# A minibinder against the bacterial UPF0235 protein ENR50_01780

Our target was the bacterial UPF0235 protein ENR50_01780: MSHSWPREVYTLPALRETALGVLIKVRASPGASRERIAGVHGEALKVAVQAPPEKGKANEAIALAISRSLALRASQVKIHSGESSRDKWFHVEGLSLNEVKERLTGLLQTQP

We started from this minibinder of 86 residues: PEYVPVTDEDRAAVKAGVQEIVDEYEGGEEESEKWTFTWTVLKEPVYDKNGEIKKYAYHVLVDLSRKDGIVAAMRVILRRPASEQQ

Predicted starting complex, target first:
Amino acid sequence: MSHSWPREVYTLPALRETALGVLIKVRASPGASRERIAGVHGEALKVAVQAPPEKGKANEAIALAISRSLALRASQVKIHSGESSRDKWFHVEGLSLNEVKERLTGLLQTQP
Amino acid sequence: PEYVPVTDEDRAAVKAGVQEIVDEYEGGEEESEKWTFTWTVLKEPVYDKNGEIKKYAYHVLVDLSRKDGIVAAMRVILRRPASEQQ
């Protein structure tokens, strides 16, 4: 007998607290038609950017997309690791873990 | 939103649904990669056009953590028809 109910699931990406802020796990989608935060894939925040994948251009665009989405200055978001990998970590300076959780939750729940 | 008291039956049913989702986060073999979770639930009645309760929405806030410092979180909304409440 199945007990599955209709459900809505809003998942945050993997996070790690640091001394100055928070690391966010990111999955890049370069070469997209529009910049957007595209939900969570696995444990990573999926970020679509128009920039091409090479020469760090996508990484810079992703950092800017995250800063805009979280209402931060561009200088507050930088790639931390995974420059050449699908699994990247971006550092967000100036917010606590709880503040990042709240802003990401709000961002991901505003989809119609 | 209006919240009503959560019963032991509610907690048991919500736990089963949440456990299924949390099991996808079962980590690696090392102790530092195992997930620990905590959750809370809020029960919201959902009314039909006649003002009668049609279903309940359970808002489950789940926090997951690992000893290596990685955390995750999710919000699960489970909906159960009022006629199946026991």

Let's begin with the site. The binder's third strand lay along a target strand, with backbone hydrogen bonds joining binder V71, A73, R75, I77 and R79 to target L15, L12, Y10, E8 and P6, respectively. At one end, binder A13, Y58, L78 and R80 gathered around target W5, a loop residue. Salt bridges linked binder E20, D63 and R79 to target R7, K101 and E8.

All the structures here, like all the gains, losses and neutral results, were computational estimates rather than measurements. Each step applied its changes to the best design so far.

Step 1. We began with I70F, in the binder's third strand, where isoleucine only grazed target A14, L15 and R16. The result was a predicted loss, and I70 stayed. Phenylalanine packed against all three and reached target W89, while binder Y25, G27 and W35 also found contacts. More contact did not help, perhaps because the ring was too bulky to fit without shifting the interface.

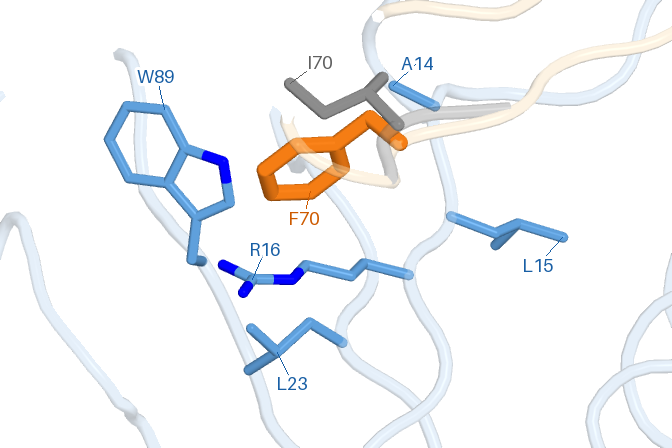
I70F beside target A14, L15, R16 and W89, with the old side chain gray, the new one orange and target residues blue. The close-ups each come from a single predicted structure, whose polar contacts are dashed; the text follows the consensus of the predictions, so the two can differ.

Step 2. At the same position, I70T replaced that loosely touching isoleucine with threonine. This brought a predicted gain, and we carried it forward. T70 settled against target A14 and R16, binder Y25 met target T11 and E43, and binder W35 hydrogen-bonded to that E43. A small, polar side chain that favors strands probably suited the space beside the target's arginine.

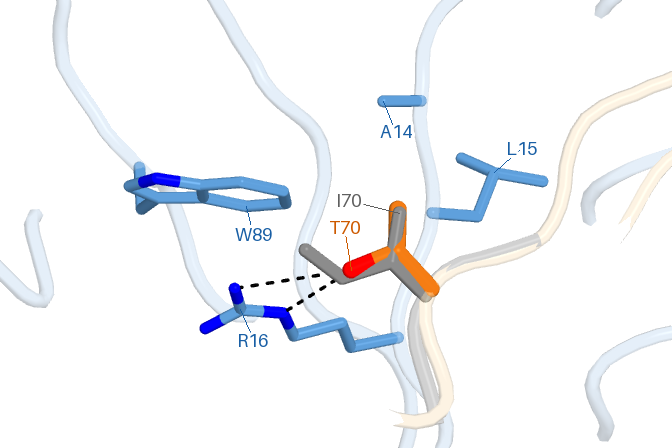
I70T beside target A14, L15, R16 and W89.

Step 3. A12D and E26Y came together in the binder's first helix, where neither old residue kept up any contact with the target. The pair gave a predicted gain and joined the best design so far. D12 made no lasting contact, but Y26 lay against target E43. Binder Y25 traded target E43 for V9, binder V76 left that valine, and binder E20 lost its salt bridge. Removing a negative charge near the target's glutamate may have helped, though neither change was tested alone.

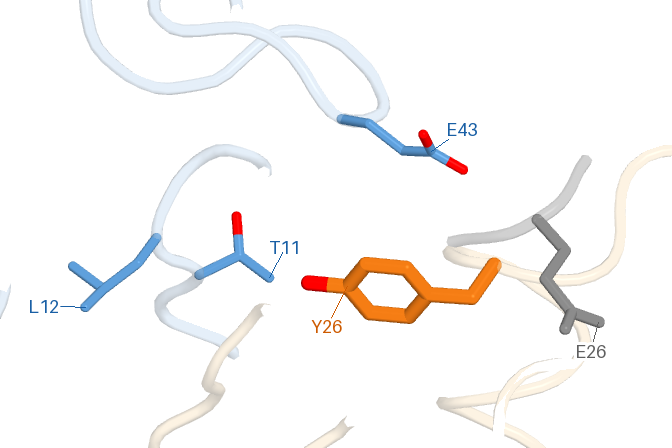
E26Y with target T11, L12 and E43.

Step 4. Next came M74Y, in the third strand, with E84I, in the tail. Methionine had rested on target T11, and glutamate had brushed target W5. The predicted loss was large, and both changes were dropped. The binder could no longer be placed on the target with confidence, so there were no contacts to interpret. Tyrosine may have crowded the paired strands, but its effect could not be separated from that of E84I.

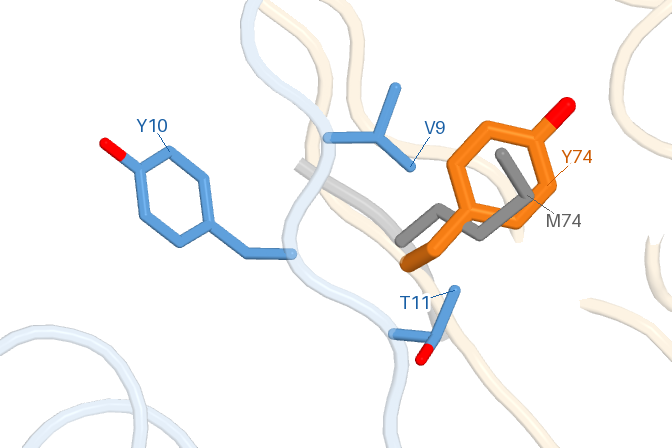
M74Y with target V9, Y10 and T11.

Step 5. A73L enlarged a third-strand alanine that touched target L12 and shared a backbone hydrogen bond with it. The prediction hardly moved, so alanine remained. Leucine preserved both interactions, and binder M74 picked up target V9. The backbone bond, which either residue could supply, seemed to matter more than side-chain size.

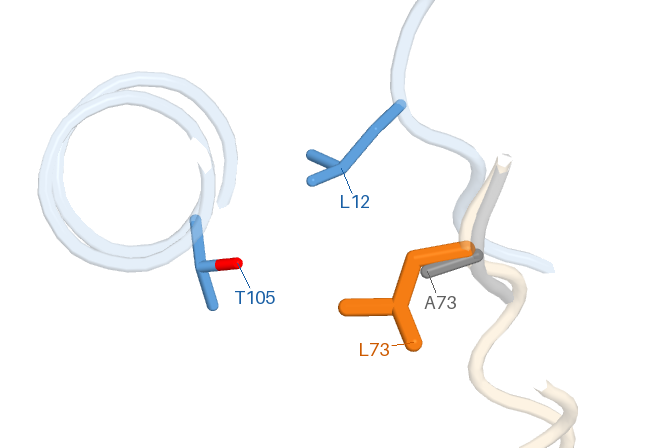
A73L near target L12 and T105.

Step 6. Further along that strand we had I77A and L78K. Isoleucine had met target E8 through both backbone and side chain, while leucine leaned on target W5. Together they produced a predicted loss and were set aside. A77 retained only the backbone bond, and K78 still touched the tryptophan. Some packing appeared elsewhere, but binder A13 left target W5 and binder W35 left target E43. Either alanine's weaker preference for strands or the new charge could have been responsible.

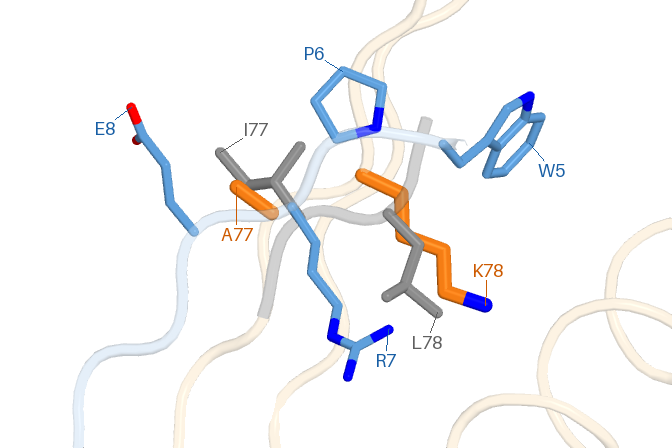
I77A and L78K along target W5, P6, R7 and E8.

Step 7. W35Q took us to the binder's first strand, where tryptophan both packed against target E43 and hydrogen-bonded to it. A predicted loss followed, so we kept W35. Glutamine had no stable contact with the target. Although binder V14 and L78 gained contacts, binder A13, T70 and V71 each lost some packing. Glutamine can also donate a hydrogen bond, but it probably lacked the reach and broad surface of the indole ring.

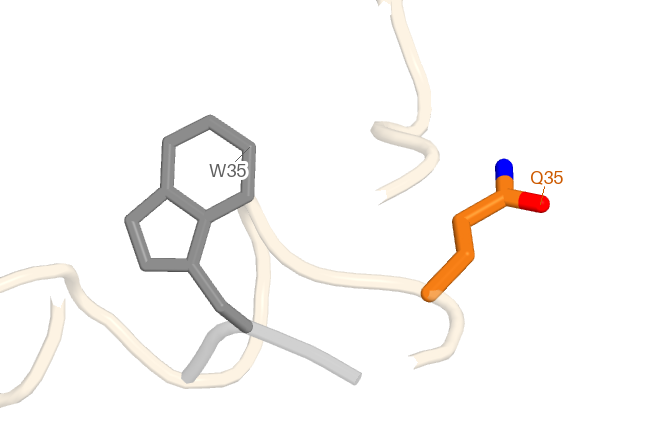
W35Q, with the old binder laid onto the new pose.

Step 8. This step combined A13R, in the first helix, with M74F. Alanine had touched target W5, and methionine target T11. Here the outcome was a predicted loss, and neither change survived. R13 found no steady partner, whereas F74 covered target V9 as well as T11. Both designs with an aromatic residue at binder position 74 had now fared poorly, suggesting limited room, but each carried a second change, and arginine may simply have fitted badly beside the target's tryptophan.

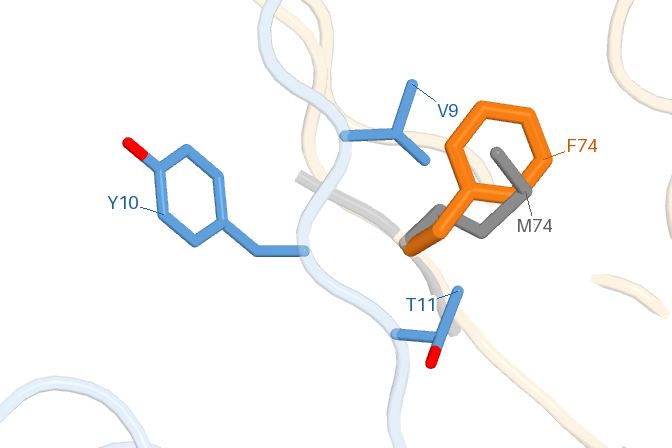
M74F with target V9, Y10 and T11.

Step 9. A73D returned to the alanine paired with target L12. We saw neither a predicted gain nor a loss, and A73 stayed. Aspartate held on to the backbone bond and packing, and added a salt bridge to target K101. That lysine already had a partner in binder D63, so a second acid may have offered too little to repay the cost of shedding water.

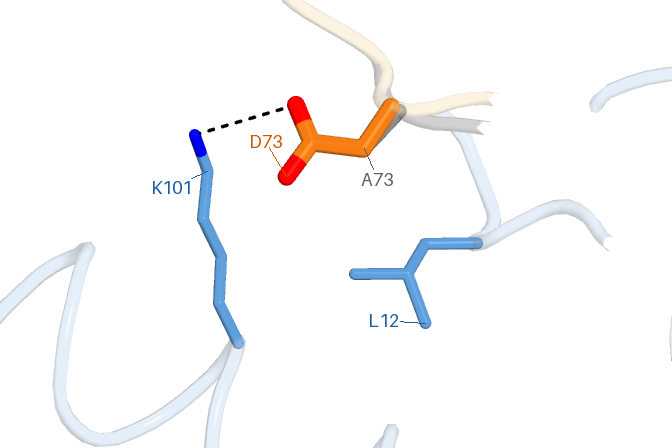
A73D with target L12 and K101.

Step 10. In the first helix, I21F replaced an isoleucine that sat against target R7 and V9. It caused a large predicted loss and was discarded. Phenylalanine touched the same two residues, while binder A16 reached target M1 and binder V76 regained target V9. Those contacts did not explain the loss. One possibility is that a rigid ring fitted poorly where the helix met the target strand.

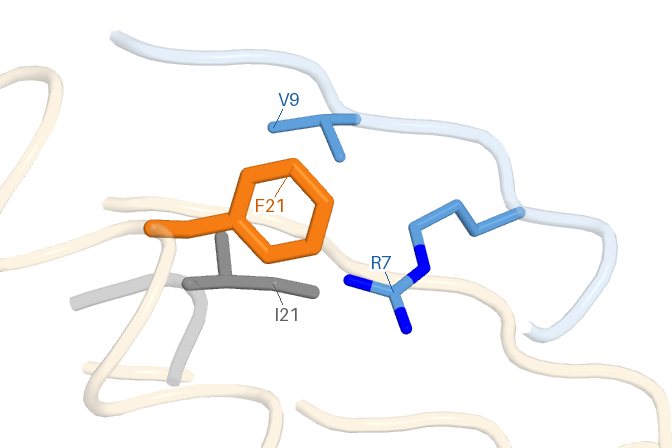
I21F against target R7 and V9.

Step 11. E84P put proline in the tail, where glutamate made only glancing contact with target W5. The predicted effect was neutral, and the change was not kept. Proline had no persistent contact, and target W5 exchanged binder A13 and L78 for P81. The glutamate apparently contributed little in this design.

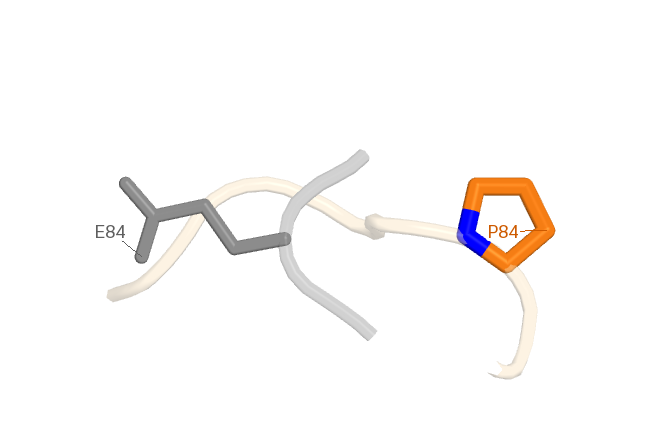
E84P, with the old binder laid onto the new pose.

Step 12. R79K altered the end of the third strand, where arginine formed a backbone bond with target P6 and a salt bridge with target E8. The prediction was essentially level, leaving R79 in place. Lysine reproduced both interactions, so the two positive side chains appeared interchangeable.

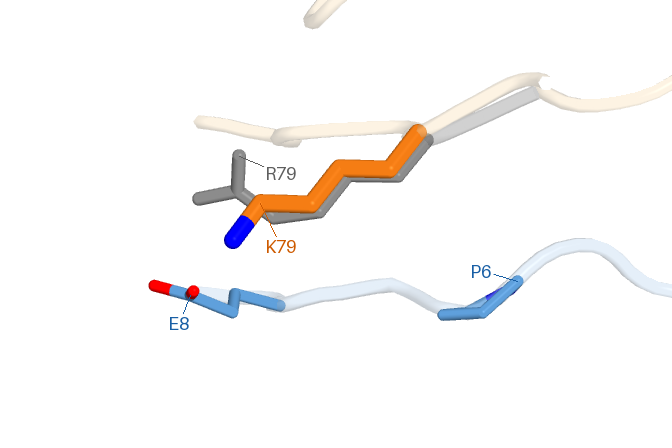
R79K with target P6 and E8.

Step 13. In the loop just beyond, R80M replaced an arginine lying against target W5. No clear predicted gain or loss emerged, and arginine stayed. Methionine lay against the same ring, which suggested that this contact did not depend on a positive charge.

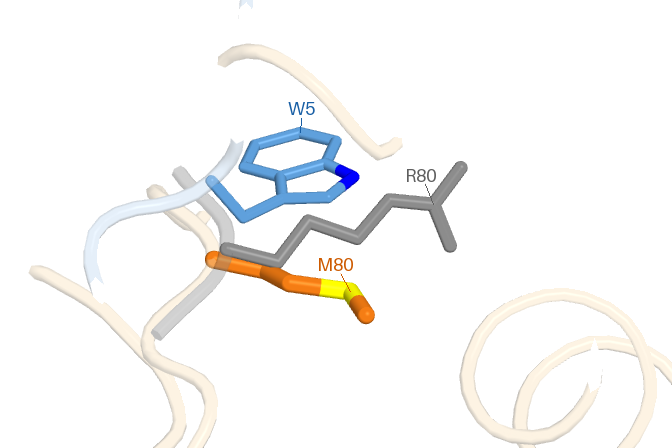
R80M beside target W5.

Step 14. E20I changed a first-helix glutamate that by now had no regular contact with the target. It came out about even in the prediction and was left behind. Isoleucine merely skimmed target M1 and R7, probably burying too little of its nonpolar surface to matter.

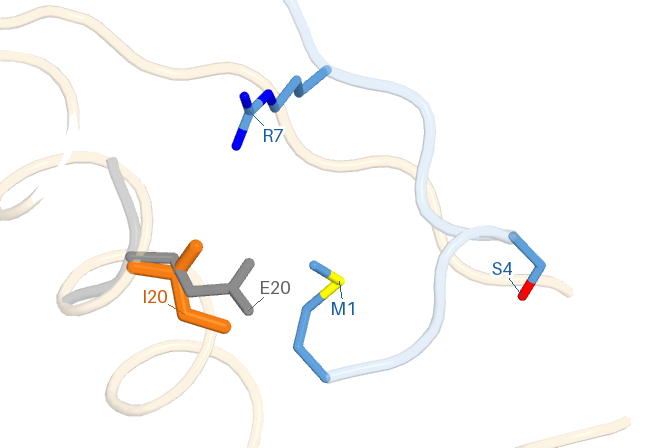
E20I near target M1, S4 and R7.

Step 15. R80Q revisited the loop arginine on target W5. This was a predicted gain, and Q80 entered the best design so far. Glutamine maintained the packing, and binder P81 joined it on the tryptophan as binder A13 withdrew. A shorter, neutral, polar side chain may have let the loop settle better, though the contacts alone did not show why it outdid methionine.

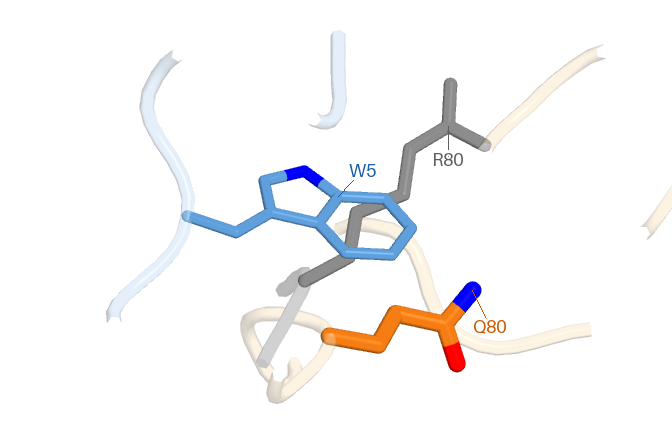
R80Q beside target W5.

Step 16. Q80W then swapped that glutamine, resting on target W5, for tryptophan. The change led to a predicted loss, so glutamine was retained. The new ring still touched target W5, but binder Y58 no longer did. The larger side chain may have made its own contact at its neighbor's expense.

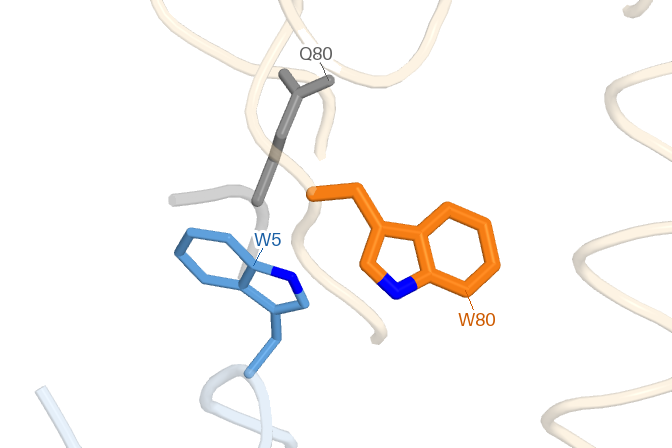
Q80W beside target W5.

Step 17. G17A, in the first helix, was paired with D68Q, in a loop. Glycine had made a backbone hydrogen bond to target S2, and aspartate a salt bridge to target R16. On balance the prediction was unchanged, and we kept neither. A17 packed against target S2 and H3, while Q68 hydrogen-bonded to target R16. Binder T70 lost target A14, and binder R66 came close to target K25, another positive charge. The changes might each have been neutral, or might have offset one another.

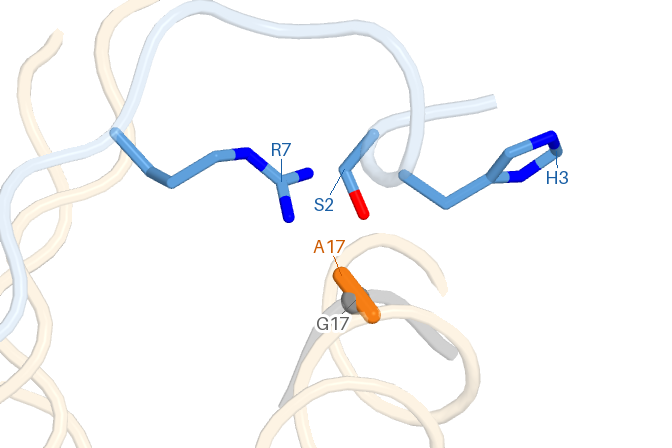
G17A with target S2, H3 and R7.

Step 18. G17A was then made alone, again replacing the glycine bonded to target S2. It yielded no appreciable predicted gain or loss, and G17 remained. Alanine once more exchanged the hydrogen bond for packing against target S2 and H3. That looked like an even trade, and implied that D68Q had made little difference too.

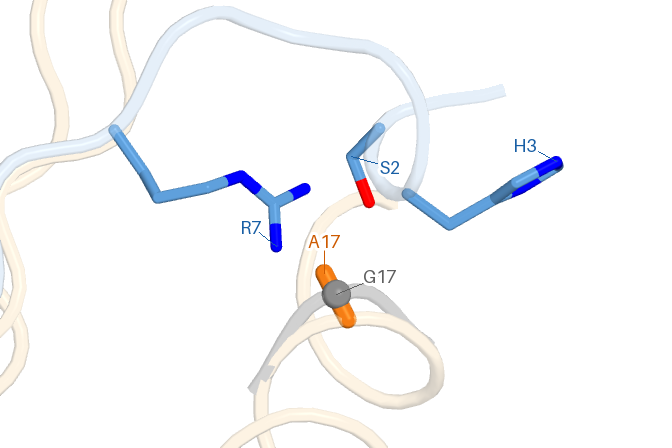
G17A alone, with target S2, H3 and R7.

Step 19. R79V replaced the arginine that bonded to the backbone of target P6 and bridged to target E8. The predicted result was a draw, so arginine stayed. Valine kept the backbone bond but gave up the salt bridge, and binder I77 lost its packing on target E8. Taken with R79K, this suggested that backbone pairing mattered more here than charge, although valine's liking for strands may have compensated.

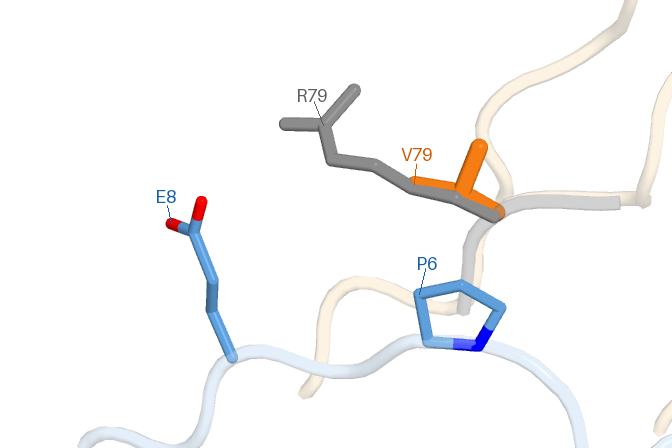
R79V with target P6 and E8.

The best design overall carried A12D, E26Y, I70T and R80Q: PEYVPVTDEDRDAVKAGVQEIVDEYYGGEEESEKWTFTWTVLKEPVYDKNGEIKKYAYHVLVDLSRKDGTVAAMRVILRQPASEQQ

It showed a large predicted gain over the starting design, and its interface was modelled with confidence.

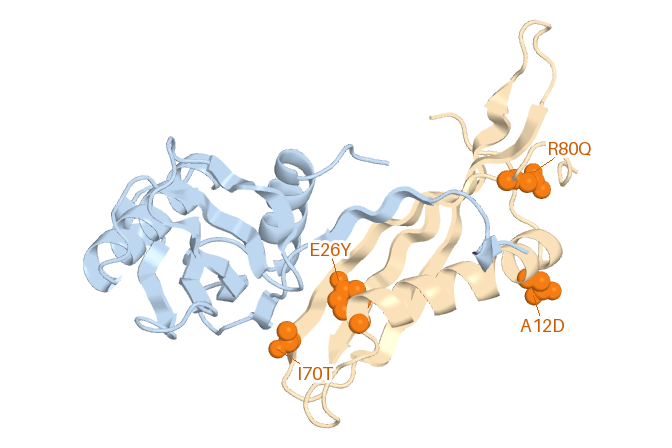
The whole final complex, with the target pale blue, the binder pale orange and side chains that differ from the start as orange spheres.

So what did this target want from a binder? The predictions favored a strand paired with the target's backbone through binder positions 71, 73, 75, 77 and 79. Positions 73 and 79 accepted quite different side chains, and adding or removing a salt bridge there changed little. Around that strand, they favored small, polar T70 beside target A14 and R16, branched I21 against target R7 and V9, and the broad ring of W35 at target E43. Around target W5, they favored neutral, polar Q80 alongside binder Y58 and P81. Binder D12 and Y26 were favored as a pair, with their separate contributions unknown.

The predictions argued against aromatic bulk at binder positions 21, 70 and 80, and against trading W35 for glutamine. Paired changes gave less certain warnings against an aromatic residue at 74, arginine at 13, and replacing the hydrophobic I77 and L78. In these models, a side chain that fitted its place counted for more than one that simply touched more of the target.